# Changing a minibinder against the BRCT domain of polymerase mu

The target is the BRCT domain of human DNA-directed DNA/RNA polymerase mu.

Target sequence: PPSTRFPGVAIYLVEPRMGRSRRAFLTGLARSKGFRVLDACSSEATHVVMEETSAEEAVSWQERRMAAAPPGCTPPALLDISWLTESLGAGQPVPVECRHR

Starting binder: HKNSKKFTRRMLRYKKKLLKKIKEIEEAETEEEIEEIDRDFMKIIRKGAAYYAQFPDPTDKQRALFTILLRLFELFNKVRRRVRRRVRRRARHH

A model of the two together, with the target as the first chain:
């Protein structure tokens, strides 16, 4: 399989709200651009992309992940889909900005 | 270049089709309509992405054109969420 191009970037796409079709499309496109996209949520994730997720649900999701994570792990950025679409358009990961939250 | 003009024409055609679906979903009144329009939108964006994939070293202009399609994808997602919320609200009131 092709190697990834962006060390330190591991993307996890949260499915339930995004939907299977949209998640599959974004996963395929991201991998084609050299991004590492995780099949399962793990402590390796650096960028977690969500859609249609309330602030309460995002906080709850993050709390569950932090409880399961090894001590000392850096928490991932919890991001709107716009971070991913901007990064895909640029062909490289863009810095996380307020608009991506 | 001849390939550059063909690329531009193709991407503008995809842009037009995606914009049409955004207008359609804005007017959707049922969950079924939302799902159908979403399937159509996703088919179009997948075709646009497949075409773009044929250009492994795209120019800045070509990248910008594809970026427009991705911005429409993002906009569609936002409109879809708003419309679905509205339709669900109306369904609760019969």
């Amino acid at each position: 399989p092709p190697s990834t191009r962006f060390p330190g970037v591991a993307i996890y796409l949260v499915e339930p709200r995004m939907g299977r079709s949209r998640r599959a499309f974004l996963t395929g496109l991201a991998r084609s651009k050299g991004f590492r996209v995780l099949d399962a949520c793990s402590s390796e994730a650096t960028h977690v992309v969500m859609e249609e997720t309330s602030a309460e649900e995002a906080v709850s999701w993050q709390e569950r992940r932090m409880a399961a994570a090894p001590p000392g792990c850096t928490p991932p950025a919890l991001l709107d889909i716009s971070w991913l679409t901007e990064s895909l358009g640029a062909g490289q990961p863009v810095p996380v900005e307020c608009r991506h939250r | 270049h001849k390939n550059s003009k063909k690329f531009t024409r193709r991407m503008l055609r995809y842009k037009k089709k995606l914009l049409k679906k955004i207008k359609e979903i804005e007017e959707a009144e049922t969950e079924e309509e939302i799902e159908e329009i979403d399937r159509d939108f996703m088919k179009i964006i997948r075709k646009g992405a497949a075409y773009y994939a044929q250009f492994p070293d795209p120019t800045d202009k070509q990248r910008a054109l594809f970026t427009i399609l991705l911005r429409l994808f993002e906009l569609f997602n936002k409109v879809r969420r708003r419309v679905r919320r509205r339709v669900r609200r109306r369904a609760r009131h019969h």

All structures and outcomes here are computed predictions, not experimental measurements.

## Candidate 1: p.Lys16Arg and p.Arg80Pro

What p.Lys16Arg and p.Arg80Pro produce is essentially unaltered predicted binding. Binder position 16, in helix 1, makes no lasting target contact with either side chain. In helix 3, Arg80 lies against target Arg22, bringing like charges together, whereas proline only grazes it.

Any relief of repulsion may be offset by proline's tendency to disrupt helices, or by the loss of the salt bridge from binder Arg81 to target Glu51. Neither change is kept.

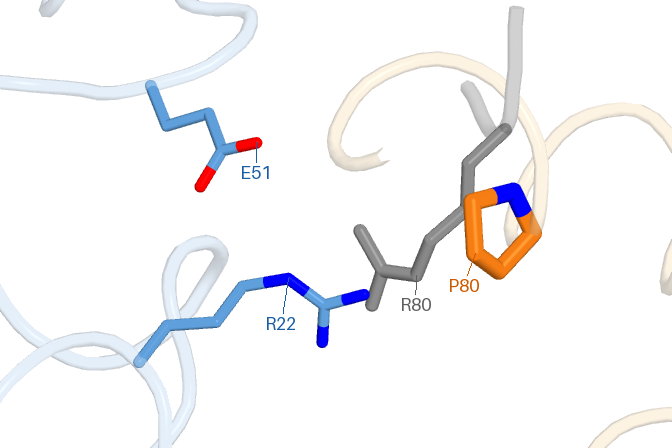
Close-up of p.Arg80Pro, with the old side chain gray, the new one orange, and target Arg22 and Glu51 blue. Here and below, any dashes link polar atoms that lie close in one sampled model; the text follows the consensus of the predictions, so the two can differ.

## Candidate 2: p.Asp38Trp and p.Arg80Leu

The model estimates that p.Asp38Trp and p.Arg80Leu together boost binding. Asp38, in binder helix 2, gives up a salt bridge with target Arg22, and the tryptophan only brushes target Ser21 and Arg22. Leu80 has no steady contact, but removes a positive charge from beside Arg22.

Elsewhere, binder Leu70 and Glu74 gain packing against target Thr85 and Ile81, respectively. The benefit may come from better seating of helix 3, though neither change can be credited alone. Both are carried forward.

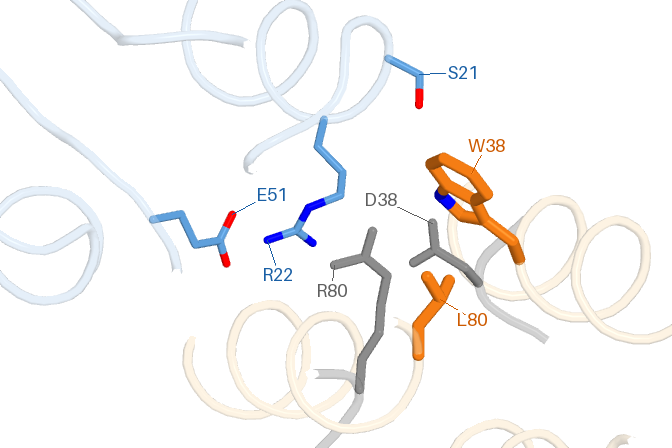
Close-up of p.Asp38Trp and p.Arg80Leu with target Ser21, Arg22 and Glu51.

## Candidate 3: p.Arg81Phe

In the modelled complex, p.Arg81Phe is a roughly affinity-neutral change. Binder Arg81 rests against the target loop residues Arg17 and Glu52. Phenylalanine keeps both contacts and removes the like charge near Arg17, yet this brings no clear advantage here. Arg81 stays.

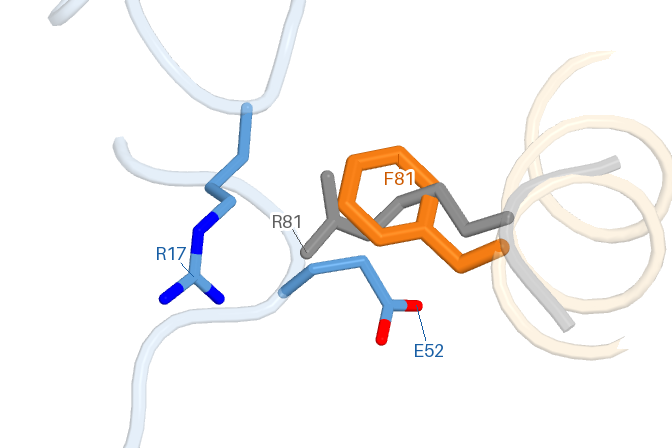
Close-up of p.Arg81Phe with target Arg17 and Glu52.

## Candidate 4: p.Arg63Tyr and p.Arg81His

With p.Arg63Tyr and p.Arg81His in place, the binder is predicted to fall far short of the best design so far. Binder Arg63 had touched target Ala90 and hydrogen-bonded to its backbone, while Arg81 had reached target Arg17 and Glu52.

The variant cannot be placed reliably, so its contacts are unknown. Rigid rings may fail to reproduce arginine's flexible reach, but the two effects cannot be separated. Both changes are dropped.

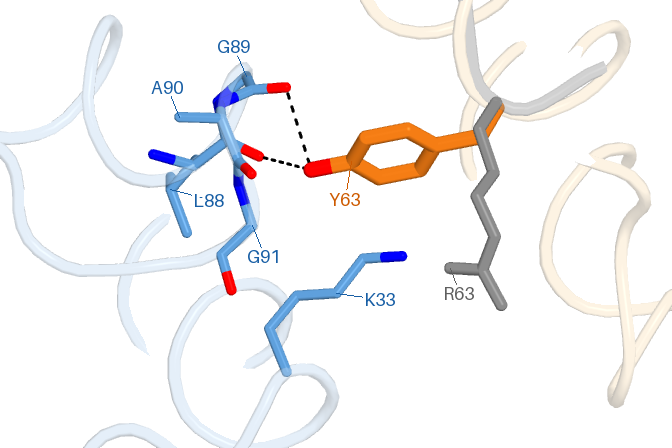
Close-up of p.Arg63Tyr, with the old binder overlaid on the new pose, showing target Lys33, Leu88, Gly89 and Ala90.

## Candidate 5: p.Arg71Lys and p.Glu74His

Judged against the best design so far, the variant with p.Arg71Lys and p.Glu74His has a far looser predicted hold. Beforehand, binder Arg71 only skims target Glu86, whereas Glu74 sits against target Ile81 and Thr85 and hydrogen-bonds to the latter.

No trustworthy arrangement emerges for the new complex. Since lysine preserves the charge of a marginal contact, replacing the well-connected glutamate is the likelier cause, although this pair does not prove it. Neither change is kept.

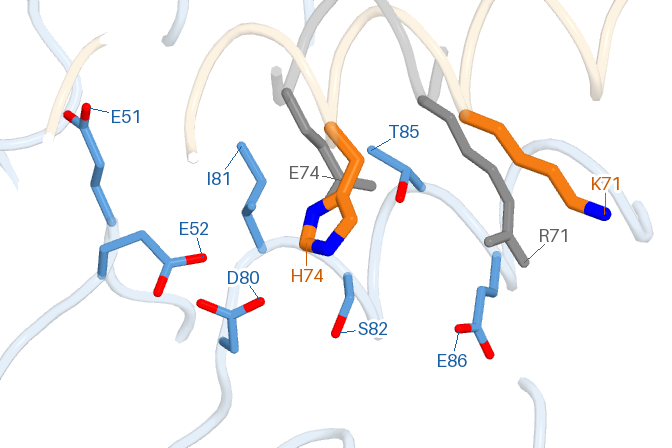
Close-up of p.Glu74His and p.Arg71Lys with target residues including Asp80, Ile81, Thr85 and Glu86.

## Candidate 6: p.Phe66Val and p.Asn77Gln

As a variant of the best design so far, p.Phe66Val with p.Asn77Gln is a slightly weaker predicted binder. Valine loses the phenylalanine's hydrophobic contact with target Leu29 and scarcely reaches target Gly89. Gln77 still lies against target Arg22 and Glu51, but trades asparagine's hydrogen bonds to Glu51 and the target's Arg17 backbone for one to Arg22.

New contacts, including binder Ala49 against Leu29, may cushion these losses. The pair is set aside.

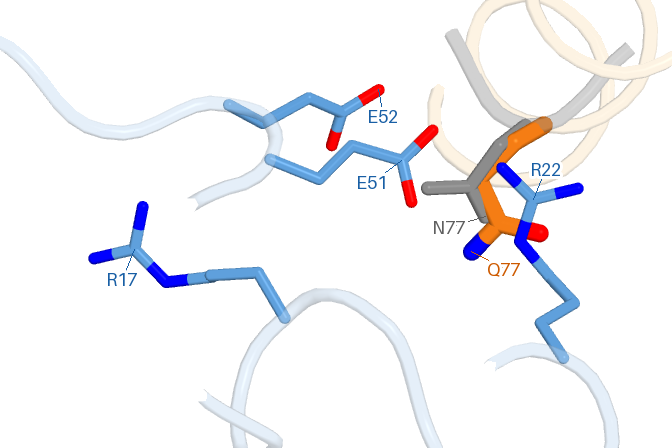
Close-up of p.Asn77Gln with target Arg17, Arg22, Glu51 and Glu52.

## Candidate 7: p.Ala49Tyr

What p.Ala49Tyr produces is much weaker predicted binding. Ala49, in binder helix 2, sets its methyl group against target Phe25. With tyrosine there, the model finds no dependable binding arrangement. The helices probably approach too closely to admit a large ring, and alanine is retained.

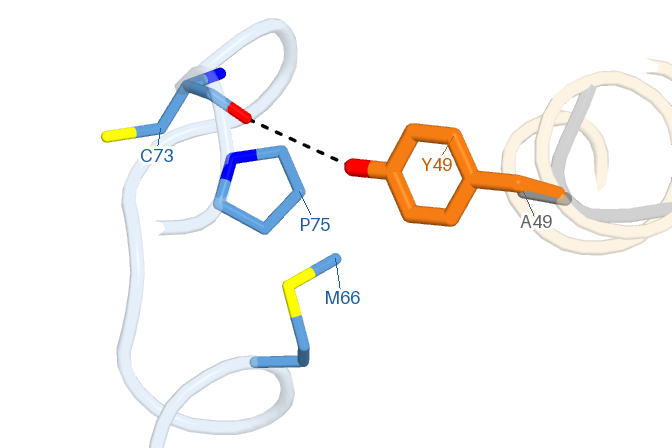
Close-up of p.Ala49Tyr, with the old binder overlaid on the new pose, showing target Met66, Cys73 and Pro75.

## Candidate 8: p.Glu74Arg and p.Asn77Ser

The model estimates that p.Glu74Arg and p.Asn77Ser diminish binding. Arg74 turns a like-charge encounter with target Asp80 into a salt bridge, but loses the packing and hydrogen bond to target Thr85. The shorter Ser77 keeps its hydrogen bond to target Glu51 while letting go of target Arg17 and Arg22.

Binder Tyr52 also leaves target Lys33. Better charge pairing apparently cannot repay these combined losses, and both changes are discarded.

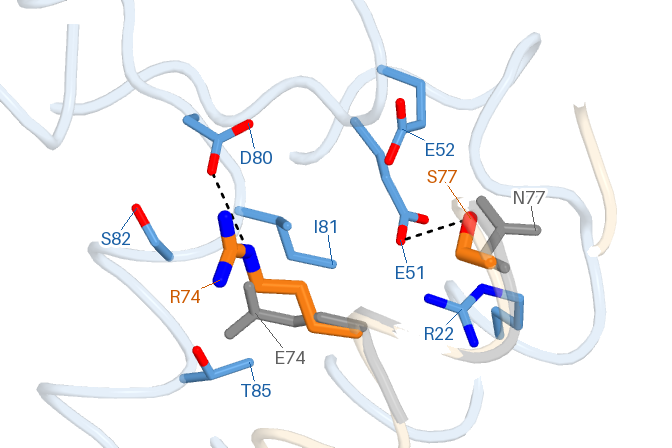
Close-up of p.Glu74Arg and p.Asn77Ser with target residues including Arg22, Glu51, Asp80 and Thr85.

## Candidate 9: p.Asn77Trp

For the modelled complex, p.Asn77Trp is an affinity-reducing change. Tryptophan preserves the hydrogen bond to the target's Arg17 backbone and spreads across target Arg17, Met18, Gly19, Arg22 and Glu51. However, the hydrogen bond to Glu51 disappears, as does packing between binder Arg81 and target Glu52.

This charged patch seems to reward well-placed polar groups more than added surface. Asn77 stays.

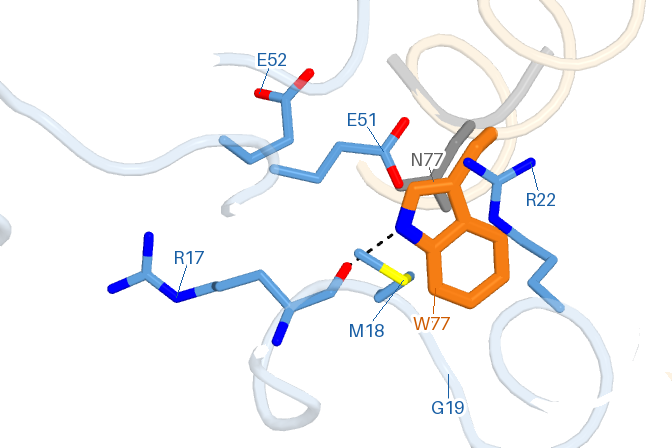
Close-up of p.Asn77Trp with target Arg17, Met18, Gly19, Arg22, Glu51 and Glu52.

## Candidate 10: p.Leu70Thr and p.Phe73Gln

With p.Leu70Thr and p.Phe73Gln in place, the binder is expected to greatly underperform the best design so far. Binder Leu70 had rested on target Thr85 and Leu88, and Phe73 on target Arg22, Phe25 and Leu26.

The variant's position on the target is uncertain. Smaller, more polar side chains plausibly strip the interface of its hydrophobic center, though each one's share is unknown. Neither is adopted.

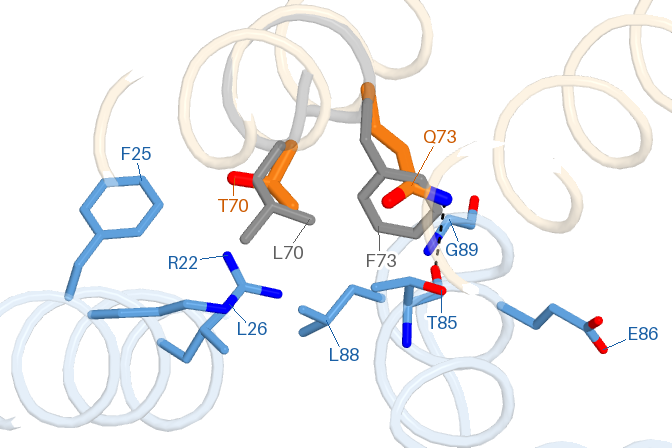
Close-up of p.Phe73Gln and p.Leu70Thr, with the old binder overlaid on the new pose, showing target Phe25, Leu26, Thr85 and Leu88.

## Candidate 11: p.Arg71Lys and p.Leu80Arg

Judged against the best design so far, p.Arg71Lys with p.Leu80Arg gives a slightly firmer predicted hold. Lys71 forms a salt bridge with target Glu86, which arginine had hardly reached. The restored Arg80, like the leucine it replaces, has no persistent target contact.

Binder Trp38 also settles against target Arg22, and binder Arg81 gains a salt bridge with target Glu52. The new charge pairs may explain the small gain. Both changes are carried forward.

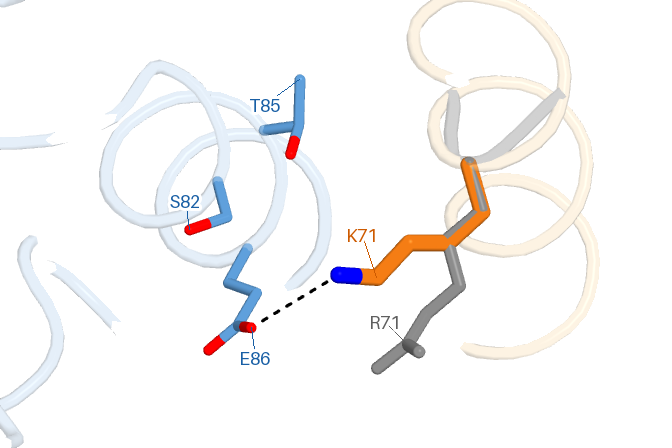
Close-up of p.Arg71Lys with target Ser82, Thr85 and Glu86.

## Candidate 12: p.Leu70Asp and p.Glu74Trp

As a variant of the best design so far, p.Leu70Asp with p.Glu74Trp is a far weaker predicted binder. The binder shifts on the target. Position 70 leaves target Thr85 and Leu88 for a salt bridge with target Arg22, while position 74 leaves target Ile81, Ser82 and Thr85 for Arg22 and Glu52.

Binder Met42 also loses target Arg22 and Phe25. A charge at a hydrophobic site and a bulky ring nearby probably disfavor the original fit. Both changes are dropped.

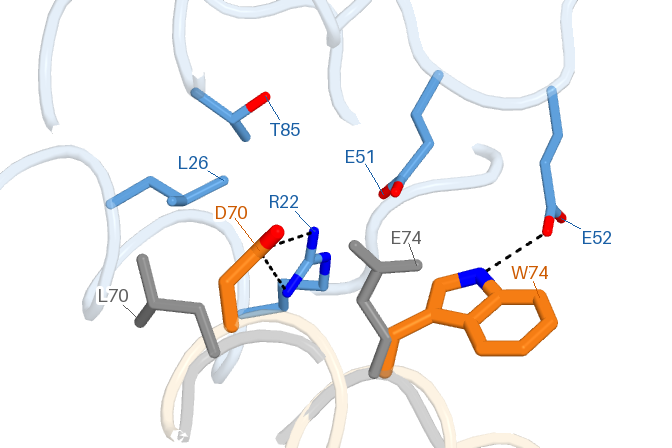
Close-up of p.Glu74Trp and p.Leu70Asp, with the old binder overlaid on the new pose, showing target Arg22, Leu26, Glu52 and Thr85.

## Candidate 13: p.Arg81Phe

What p.Arg81Phe produces in this background is tighter predicted binding. Arginine's salt bridge with target Glu52 is lost, but so is its like charge near target Arg17, and the ring lies against both residues.

The same change is about neutral in candidate 3, where the binder has Arg71 and Leu80. Perhaps shedding a positive charge matters more with Arg80 next door, though the contacts do not settle this. Phe81 is carried forward.

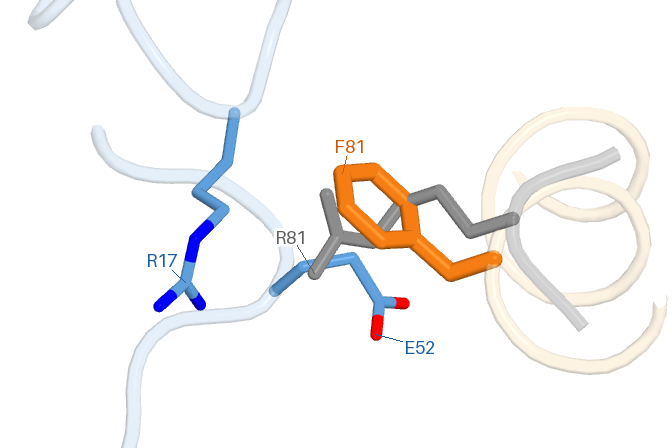
Close-up of p.Arg81Phe with target Arg17 and Glu52.

## Candidate 14: p.Phe66Leu

The model estimates that p.Phe66Leu leaves binding about the same. Phenylalanine's packing against target Leu29 gives way to glancing contacts with target Leu29, Lys33, Leu88 and Gly89. An aromatic ring therefore seems dispensable here, but leucine offers no clear gain and Phe66 stays.

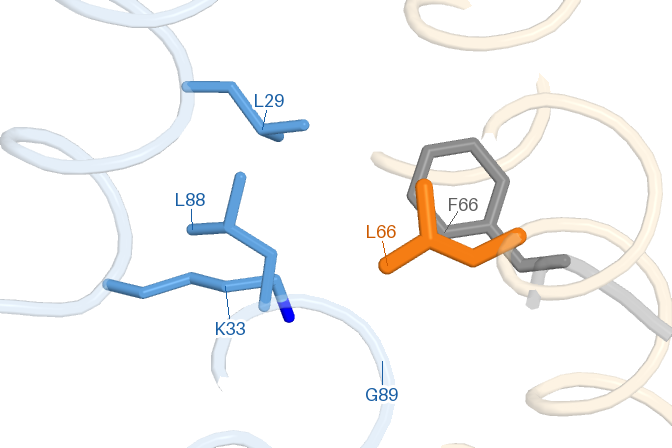
Close-up of p.Phe66Leu with target Leu29, Lys33, Leu88 and Gly89.

## Candidate 15: p.Phe66Leu and p.Lys71Arg

In the modelled complex, p.Phe66Leu with p.Lys71Arg is slightly affinity-reducing. Leu66 maintains contact with target Leu29, but Arg71 loses lysine's salt bridge with target Glu86. Because p.Phe66Leu alone is about neutral, that lost bridge is the likely cost. Neither change is kept.

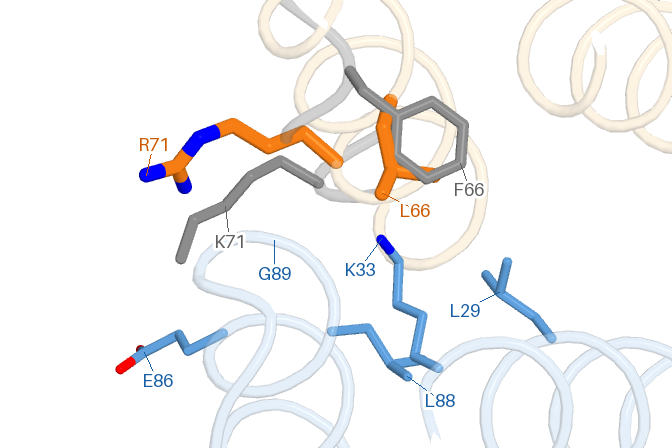
Close-up of p.Phe66Leu and p.Lys71Arg with target Leu29, Lys33, Glu86, Leu88 and Gly89.

## The resulting design

The best design overall is candidate 13, predicted to bind far better than the starting binder. It carries p.Asp38Trp, p.Arg71Lys and p.Arg81Phe, with position 80 returned to arginine.

Final sequence: HKNSKKFTRRMLRYKKKLLKKIKEIEEAETEEEIEEIWRDFMKIIRKGAAYYAQFPDPTDKQRALFTILLKLFELFNKVRFRVRRRVRRRARHH

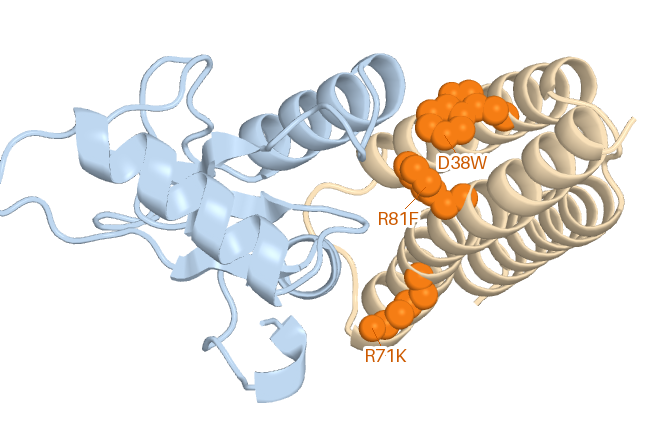
The whole final complex, with the target pale blue, the binder pale orange, and side chains that differ from the start as orange spheres.

## What this target wants from a binder

The predictions favor a hydrophobic center built from binder helices 2 and 3. Binder Met42, Ile45, Ala49 and Phe73 gather around target Phe25, while Leu70 covers target Thr85 and Leu88. Position 49 appears to need a small side chain, and position 66 accepts phenylalanine or leucine near target Leu29.

Around this center, they favor specific polar partners: Lys71 for target Glu86, Glu74 for target Thr85, and Asn77 for target Glu51 and the Arg17 backbone. Aromatic residues suit the edges, with Trp38 beside target Ser21 and Arg22, and Phe81 against target Arg17 and Glu52. However, Trp38 is never tested alone, and the benefit of Phe81 depends on its background.

The predictions argue against bulk at binder positions 49 and 77. Paired changes also caution against polar residues at 70 and 73, and against replacing Glu74 or Arg63. A new salt bridge is unlikely to help if it comes at the expense of established packing and hydrogen bonds.